Substitutions in a minibinder for an Actinoplanes sigma factor

The target was a sigma-70 family RNA polymerase sigma factor from Actinoplanes, or possibly one domain of it. Proteins of this family direct bacterial RNA polymerase to promoters.

Target sequence: MRYPTAHAKSDTRMKELIETHRLPLVRFVLHLTQGEHHTAEDIVQETIIRAWQSQERLPDDEEGIRRWLRTVAHRLLIDHVRRQKVRRSDLSANVEGDQPGRSDDVSSTVVAADSFRQALSDLAFPQRQVIDEIFVRNRTTREVADLLNIPIGTVRSRQHYAIQALRQAMLG

Starting binder, 64 residues: MDLVEEAKEEAKKYFGGKPSPLYVGLFLYVLFQAIKQGVKSEEELKKVAKRALKKIKELEKEEE

The two are predicted to dock like this:
């Protein structure tokens, strides 16, 4: 793999993929999930992550990329539905399609992604705010303390409590 | 290979080991937020990724 050229091409390709395909993919998945927004957002997010992971294997044409994204999203949804079916149906006759173990692992990844967003939304606003300022907006704890006009120790404690809460939710 | 294993392999590329689900989740959250906020430049997205990884590694180090 050519180091500078391959990275530049791949990064441009991912940006174009997101700009071009995100909304159509959201619509496609919302249709398949019958309007279940949280599931659809999880599936779309995971599909984009897989595209990022598989950059070298993505088709070069827009139609191929669209088909690839829809195929992956559909497989993730099937695995999600299968996991829910196994949990809720003692009378379920059939989990055929893919290997049961692999289906369970895929469902666990979708559940883990949902658990992270749920845990983040369950944080008190001050804790969530500190996570966003530090990690999304790339600020130091001192910069956050100045921005919010609070002691730096308060920023650090909010970060620690937020991280612990997220960790517990991701473990459980 | 399944989604869990693929996420772990991608995280190895960025974290250099066996990453915890927390750190993978946080990294992906940061990238998703950048895209959602309209980051359009591939170069800017790479900078976001590098910054996020650096901060996550600092967090991981403090917990030792």
């Amino acid at each position: 793999m050519r180091y500078p050229t391959a990275h530049a091409k791949s990064d441009t390709r991912m940006k174009e993929l997101i700009e071009t395909h995100r909304l159509p993919l959201v619509r496609f998945v919302l249709h398949l999930t019958q309007g279940e927004h949280h599931t659809a957002e999880d599936i779309v997010q995971e599909t984009i992550i897989r595209a990022w992971q598989s950059q070298e294997r993505l088709p070069d044409d827009e139609e191929g990329i669209r088909r690839w994204l829809r195929t992956v999203a559909h497989r993730l949804l099937i695995d999600h539905v299968r996991r829910q079916k196994v949990r809720r149906s003692d009378l379920s006759a059939n989990v055929e399609g893919d290997q049961p173990g692999r289906s369970d692992d895929v469902s666990s990844t979708v559940v883990a992604a949902d658990s992270f967003r749920q845990a983040l939304s369950d944080l008190a606003f001050p804790q969530r705010q500190v996570i966003d300022e530090i990690f999304v907006r790339n600020r130091t704890t001192r910069e956050v303390a100045d921005l919010l006009n609070i002691p730096i120790g308060t920023v650090r404690s909010r970060q620690h409590y937020a991280i612990q809460a997220l960790r517990q939710a991701m473990l459980g | 290979m399944d989604l869990v294993e693929e996420a772990k392999e991608e995280a190895k590329k960025y974290f250099g080991g066996k990453p915890s689900p927390l750190y993978v989740g946080l990294f992906l959250y940061v990238l998703f937020q950048a895209i959602k906020q309209g980051v359009k430049s591939e170069e800017e997205l790479k900078k976001v990724a590098k910054r996020a990884l650096k901060k996550i590694k600092e967090l991981e180090k403090e917990e030792e």

The site was mostly helical, with a hydrophobic surface formed by the target's F116, L120, F135, V136, I163 and L166 and a polar border that included D132, N138 and R167. The starting binder laid its second and third helices against it. Nothing was measured in a laboratory: every structure was computed, and every outcome was called from a prediction of the interface. Each mutant was made from, and compared with, the best design so far, here called the incumbent.

The first mutant was E42D, which shortened a glutamate in the binder's third helix that had no steady contact with the target. Predicted affinity stayed about the same, and the starting design remained the incumbent. In a shifted pose, D42 touched the target's L23 and the backbone of binder K40 hydrogen-bonded to the target's R27, while binder V30 left the target's V136. These changes may have offset one another.

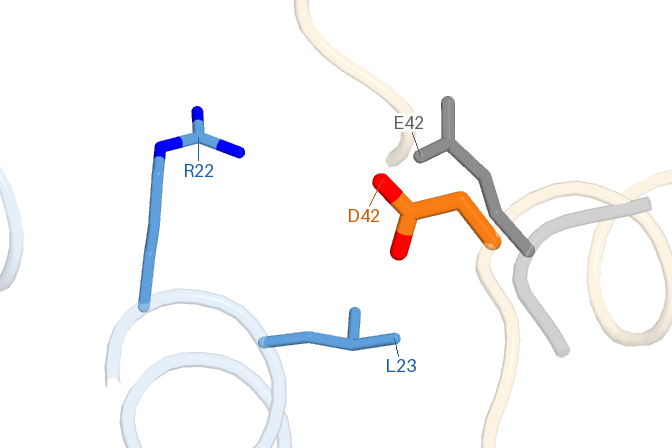
E42D beside the target's R22 and L23, with the old binder laid onto the new pose, the old side chain in gray, the new one in orange and target residues in blue. In every panel, a dashed line is a polar contact in that particular model; the discussion ignores those that don't recur across predictions.

K55A trimmed a third-helix lysine that lay against the target's I134, F135 and N138 and hydrogen-bonded to the backbone of R139. The mutant was predicted to bind worse. The pose moved, and alanine reached only the target's F135. Lysine probably suited this spot because its carbon chain could cover hydrophobic residues while its amine reached the backbone beyond them.

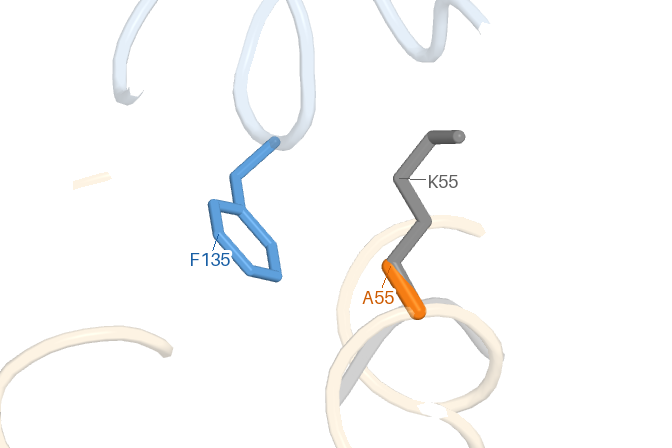
K55A and the target's F135, with the old binder laid onto the new pose.

Y29M and E42Y were made together. Y29, in the binder's second helix, packed against the target's F116, L120 and V136 and hydrogen-bonded to D132, whereas E42 had no steady partner. The modelled interface deteriorated sharply. M29 kept the target's F116 and V136 but lost L120 and the hydrogen bond, Y42 found no partner, and binder K55 slipped off the target's I134 as the pose shifted. Losing the ring and hydroxyl at position 29 was the likelier cause, although the pair did not separate the two effects.

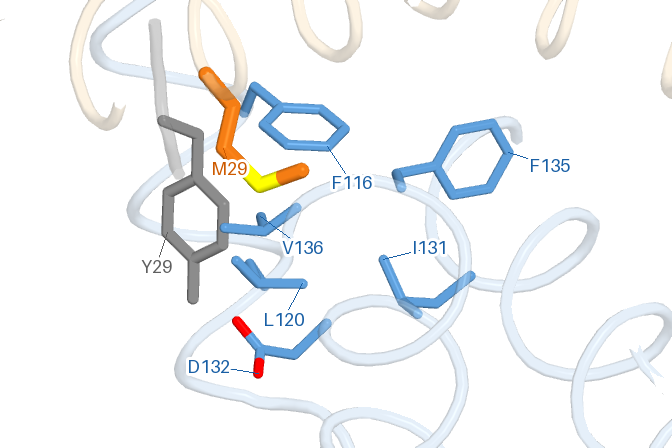
Y29M among the target's F116, L120, I131, D132, F135 and V136.

L22D put an acid in place of a second-helix leucine that rested on the target's F116, L166 and R167. It came out behind in the prediction. The binder adopted a different pose, in which D22 touched the target's R167 and made a backbone hydrogen bond with it, but no longer met F116 or L166. A nearby arginine apparently could not compensate for placing a charge on a hydrophobic surface.

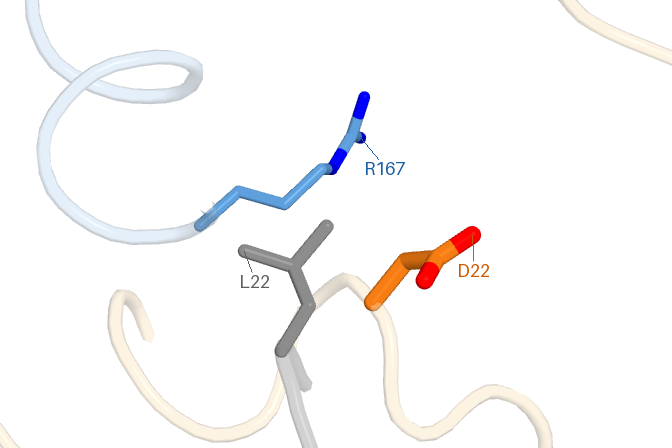
L22D and the target's R167, with the old binder laid onto the new pose.

The next mutant combined G25Y and K40Y. G25, in the second helix, only grazed the target's F116, and K40 sat in a loop without steady target contact. Predicted affinity fell steeply, and no reliable pose emerged. A glycine facing the target can let a helix approach closely, so a tyrosine at 25 may have had no room, but a contribution from K40Y could not be excluded.

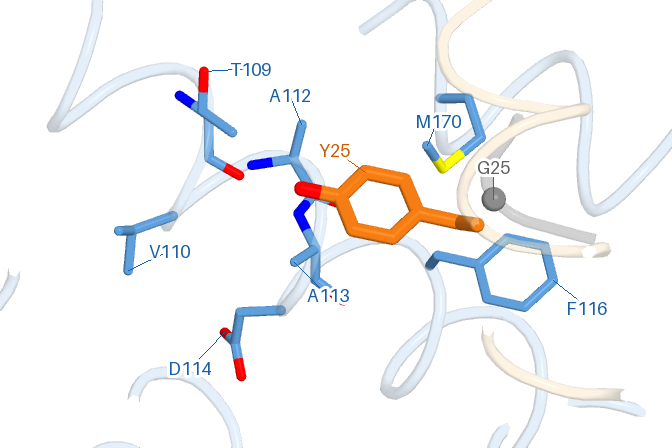
G25Y near the target's T109, V110, A112, A113, D114, F116 and M170, with the mutant laid onto the earlier design's pose.

R51K exchanged one positive side chain for another at a third-helix position that leaned on the target's N138. The substitution was expected to reduce affinity. Lysine still touched that asparagine in a shifted pose, so the contacts did not explain the loss. Arginine's broad, flat end may simply have fitted better.

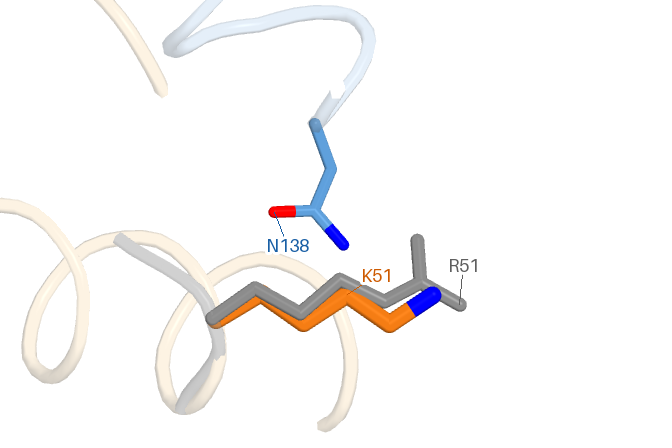
R51K and the target's N138, with the old binder laid onto the new pose.

G17K added a long, positive side chain to the loop between the binder's first two helices, where the glycine had no steady target contact. The modelled interface improved greatly, and this mutant became the incumbent. K17 had no steady partner either. The pose shifted, bringing binder K36 onto the target's W52 and taking binder K55 off the target's I134. The effect seemed indirect, perhaps through a less flexible loop, and these contacts did not clearly account for its size.

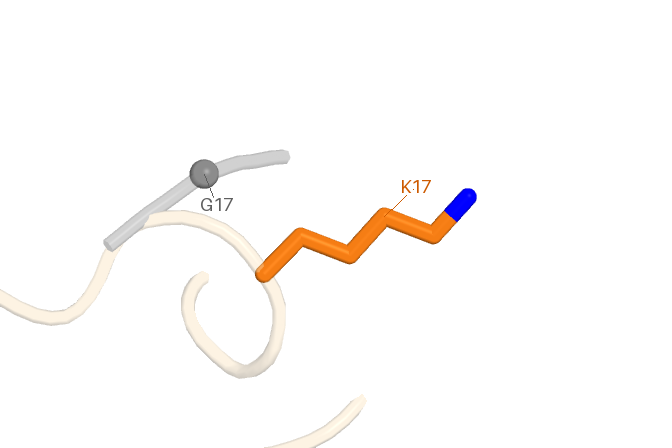
G17K, with the old binder laid onto the new pose and no target residue close enough to be drawn.

S20D placed an acid at the end of the same loop, replacing a serine that made no lasting contact with the target. Predicted affinity rose, and the substitution was carried forward alongside G17K. D20 formed a salt bridge with the target's R167, and binder L59 picked up contact with the target's F135. Unlike the aspartate tried at 22, this one could approach the arginine without giving up hydrophobic packing, which probably explained the difference.

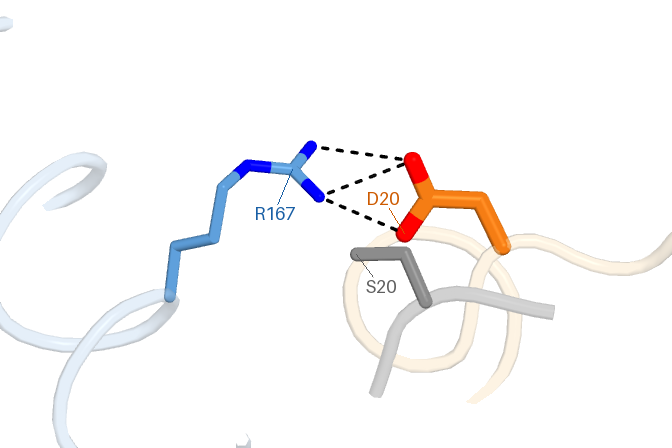
S20D and the target's R167.

M1F and D20H followed, changing the binder's N-terminal methionine, which had no steady partner, and the aspartate paired with the target's R167. This mutant came out behind in the prediction. F1 stayed clear of the target, and H20 touched R167 without a salt bridge. In the shifted pose, binder E63 traded its own salt bridge with R167 for a hydrogen bond to the target's H160, and binder V30 left the target's V136. Binder K55 gained hydrogen bonds to the target's N138 and I134 backbone. The lost charge pairing was a plausible cause, though D20H was not tested alone.

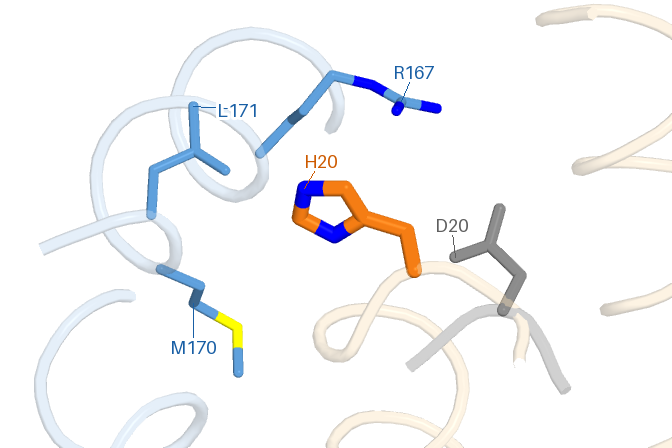
D20H near the target's R167, M170 and L171.

V30I added a carbon to a second-helix valine that sat against the target's F135 and V136. The prediction was essentially level, so the incumbent stayed. After a shift in pose, isoleucine touched the target's F135 but not V136. The position seemed to tolerate a slightly larger hydrophobic residue without profiting from it.

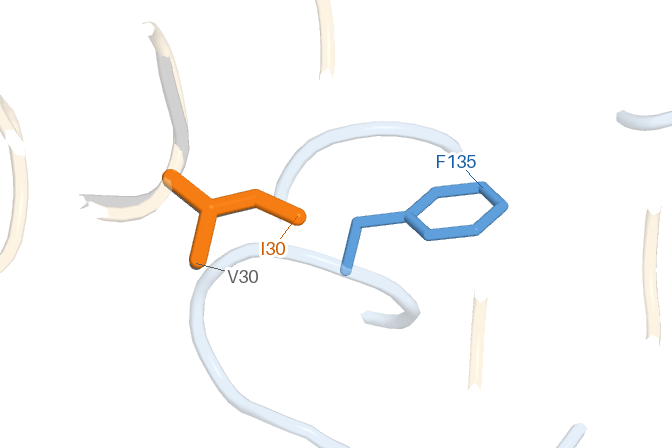
V30I and the target's F135, with the old binder laid onto the new pose.

E6F and K8I replaced two charged residues in the binder's first helix with hydrophobic ones. E6 had no steady target contact, and K8 only brushed the target's T109 and V110. The mutant was predicted to bind better and became the incumbent, retaining G17K and S20D. The pose shifted and I8 packed against the target's W52, while F6 had no steady partner. Isoleucine suits the nonpolar face of a tryptophan, which suggested a reason for the gain, but neither substitution could be credited separately.

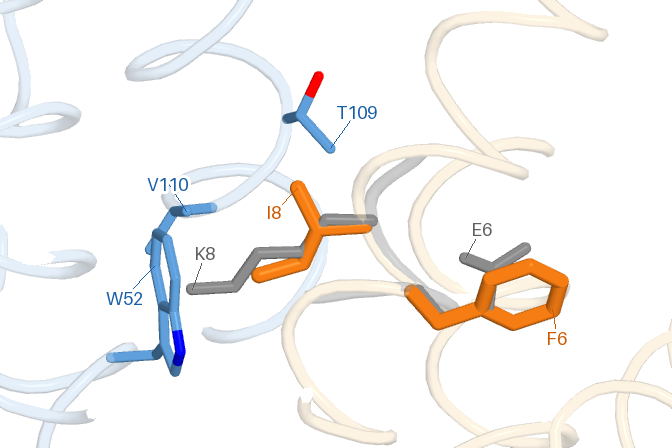
K8I and E6F with the target's W52, T109 and V110, the old binder laid onto the new pose.

Q33K and L59F altered a second-helix glutamine touching the target's V136 and a third-helix leucine resting on its F135 and I163. Predicted affinity fell. K33 kept the target's V136, while F59 lay on the target's Q159 and I163, leaving F135 to binder I56. As the pose moved, the target's R167 lost its hydrogen bond with binder Y23 and its salt bridge with binder E63, which turned to the target's H160. The larger ring may have displaced the helix, although the added lysine could also have mattered.

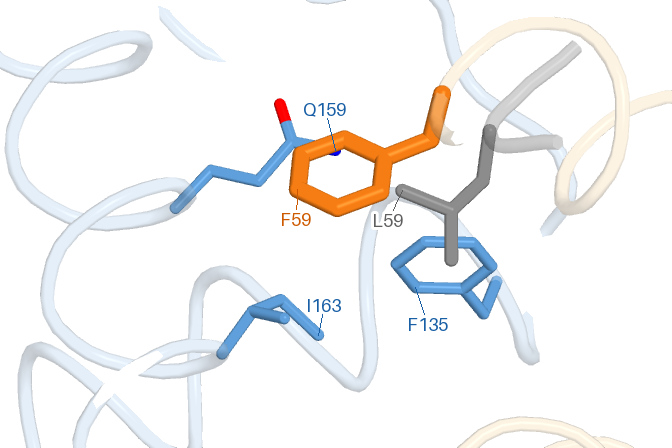
L59F among the target's F135, Q159 and I163.

Y29P put proline in the middle of the second helix, removing the tyrosine that spanned the target's F116, L120, V136 and D132. It was expected to reduce affinity severely. The prediction gave no dependable pose. Proline lacks the backbone hydrogen that a helix needs, so it probably disturbed the main binding helix as well as removing the tyrosine's contacts.

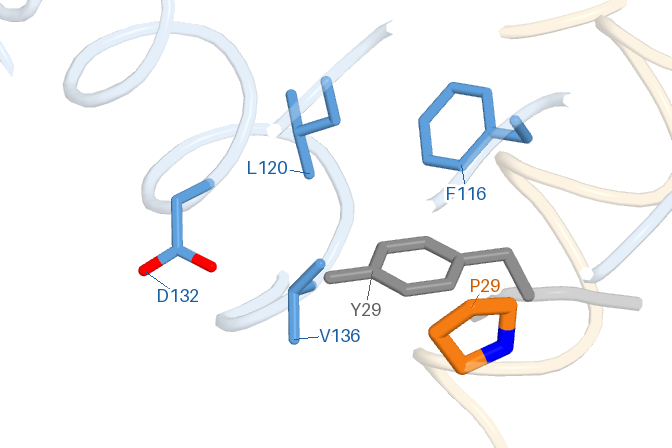
Y29P with the target's F116, L120, D132 and V136.

L22D was then tried on the current incumbent, where the leucine still packed against the target's F116, L166 and R167. This time the mutant came out far behind in the prediction, with no trustworthy pose. As before, a charge on the hydrophobic surface was the likely problem. With D20 now close by in the binder, repulsion between the acids may have added to it.

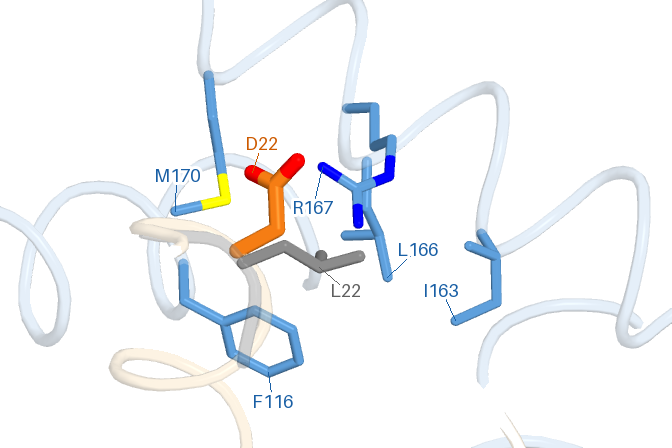
L22D near the target's F116, I163, L166, R167 and M170, with the mutant laid onto the earlier design's pose.

E5Q removed the charge from a first-helix glutamate that lay against the target's W52. Predicted affinity hardly moved, and the substitution was not kept. Q5 had no steady target contact, while binder Y29 added packing against the target's D132. Neither the charge at position 5 nor its touch on the tryptophan appeared essential.

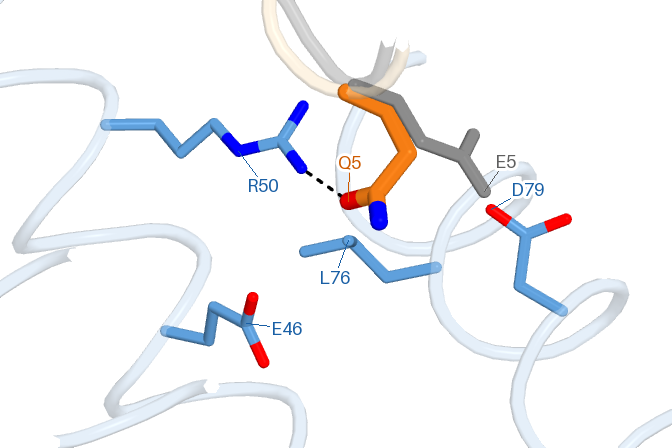
E5Q with the target's E46, R50, L76 and D79, the old binder laid onto the new pose.

Y29K offered a lysine in place of the tyrosine that packed on the target's F116, L120 and V136 and hydrogen-bonded to D132. The modelled interface deteriorated. Lysine retained the hydrophobic contacts, but made neither a hydrogen bond nor a salt bridge with the target's D132. Together with the methionine and proline mutants, this suggested that the position needed tyrosine's combination of a rigid ring and a well-placed hydroxyl.

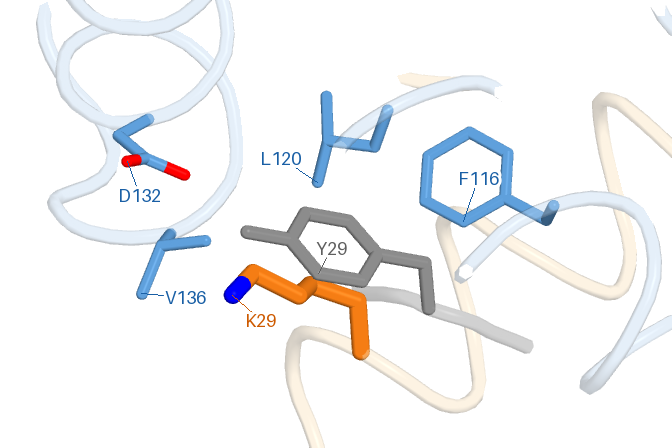
Y29K with the target's F116, L120, D132 and V136.

V30Y and Q33R enlarged two second-helix neighbours, the valine on the target's F135 and V136 and the glutamine on its V136. The mutant was predicted to bind much worse. Y30 touched the target's F135 and hydrogen-bonded to its backbone and to N138, but lost V136. R33 kept V136 and formed a salt bridge with the target's D132, while also coming close to the like charge of R137. Binder I8 and K12 gained contacts with the target's V110 and V106, respectively. Crowding or repulsion may have outweighed the new bonds, but the contacts did not settle which substitution was responsible.

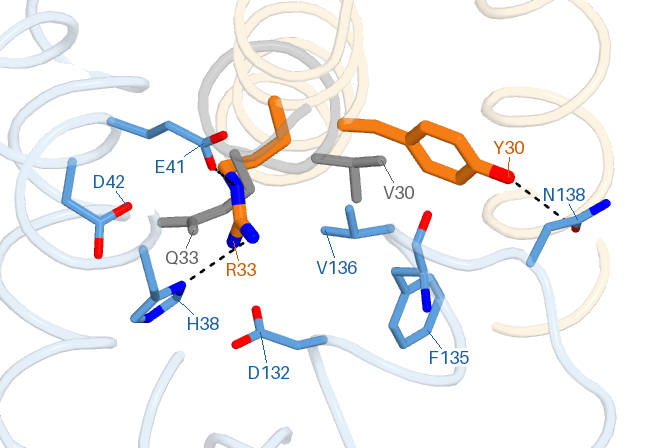
V30Y and Q33R among the target's H38, E41, D42, D132, F135, V136 and N138.

I35Y brought a large aromatic residue to a position late in the second helix, where isoleucine packed against the target's Q45. Predicted affinity dropped. The pose shifted and Y35 had no steady target contact, although binder I8 gained one with the target's V106. The more compact isoleucine probably fitted this edge of the site better.

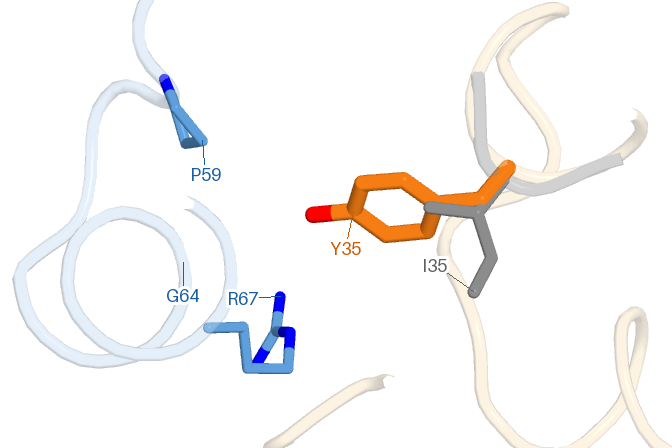
I35Y with the target's P59, G64 and R67, the old binder laid onto the new pose.

The best design overall carried E6F, K8I, G17K and S20D. It came out far ahead of the starting binder in the prediction, and its interface was modelled with confidence.

Final binder: MDLVEFAIEEAKKYFGKKPDPLYVGLFLYVLFQAIKQGVKSEEELKKVAKRALKKIKELEKEEE

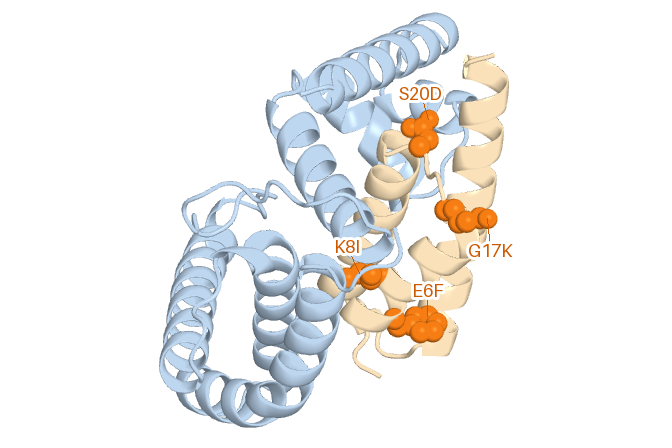
The whole final complex, with the target in pale blue, the binder in pale orange and the side chains that differ from the start as orange spheres.

The predictions favored a binder whose second helix covered the target's hydrophobic surface, with leucine at 22 on the target's F116 and L166, tyrosine at 29 reaching from F116 and L120 to D132, and valine or isoleucine at 30 against F135. Binder L26 and L59 also covered the target's F135, though L26 was never varied and L59 only in a pair. At the border, the predictions favored an acid at binder position 20 joining Y23 and E63 around the target's R167, lysine at 55 and arginine at 51 beside the target's N138, and isoleucine at 35 against its Q45. They also favored lysine over glycine at 17, despite its lack of steady contact, and the F6 and I8 pair, with I8 on the target's W52. They disfavored an acid at 22, the replacements tried for Y29, alanine at 55 and tyrosine at 35. On the weaker evidence of paired substitutions, they also argued against added bulk at 25, large rings at 30 or 59, and a positive charge at 33.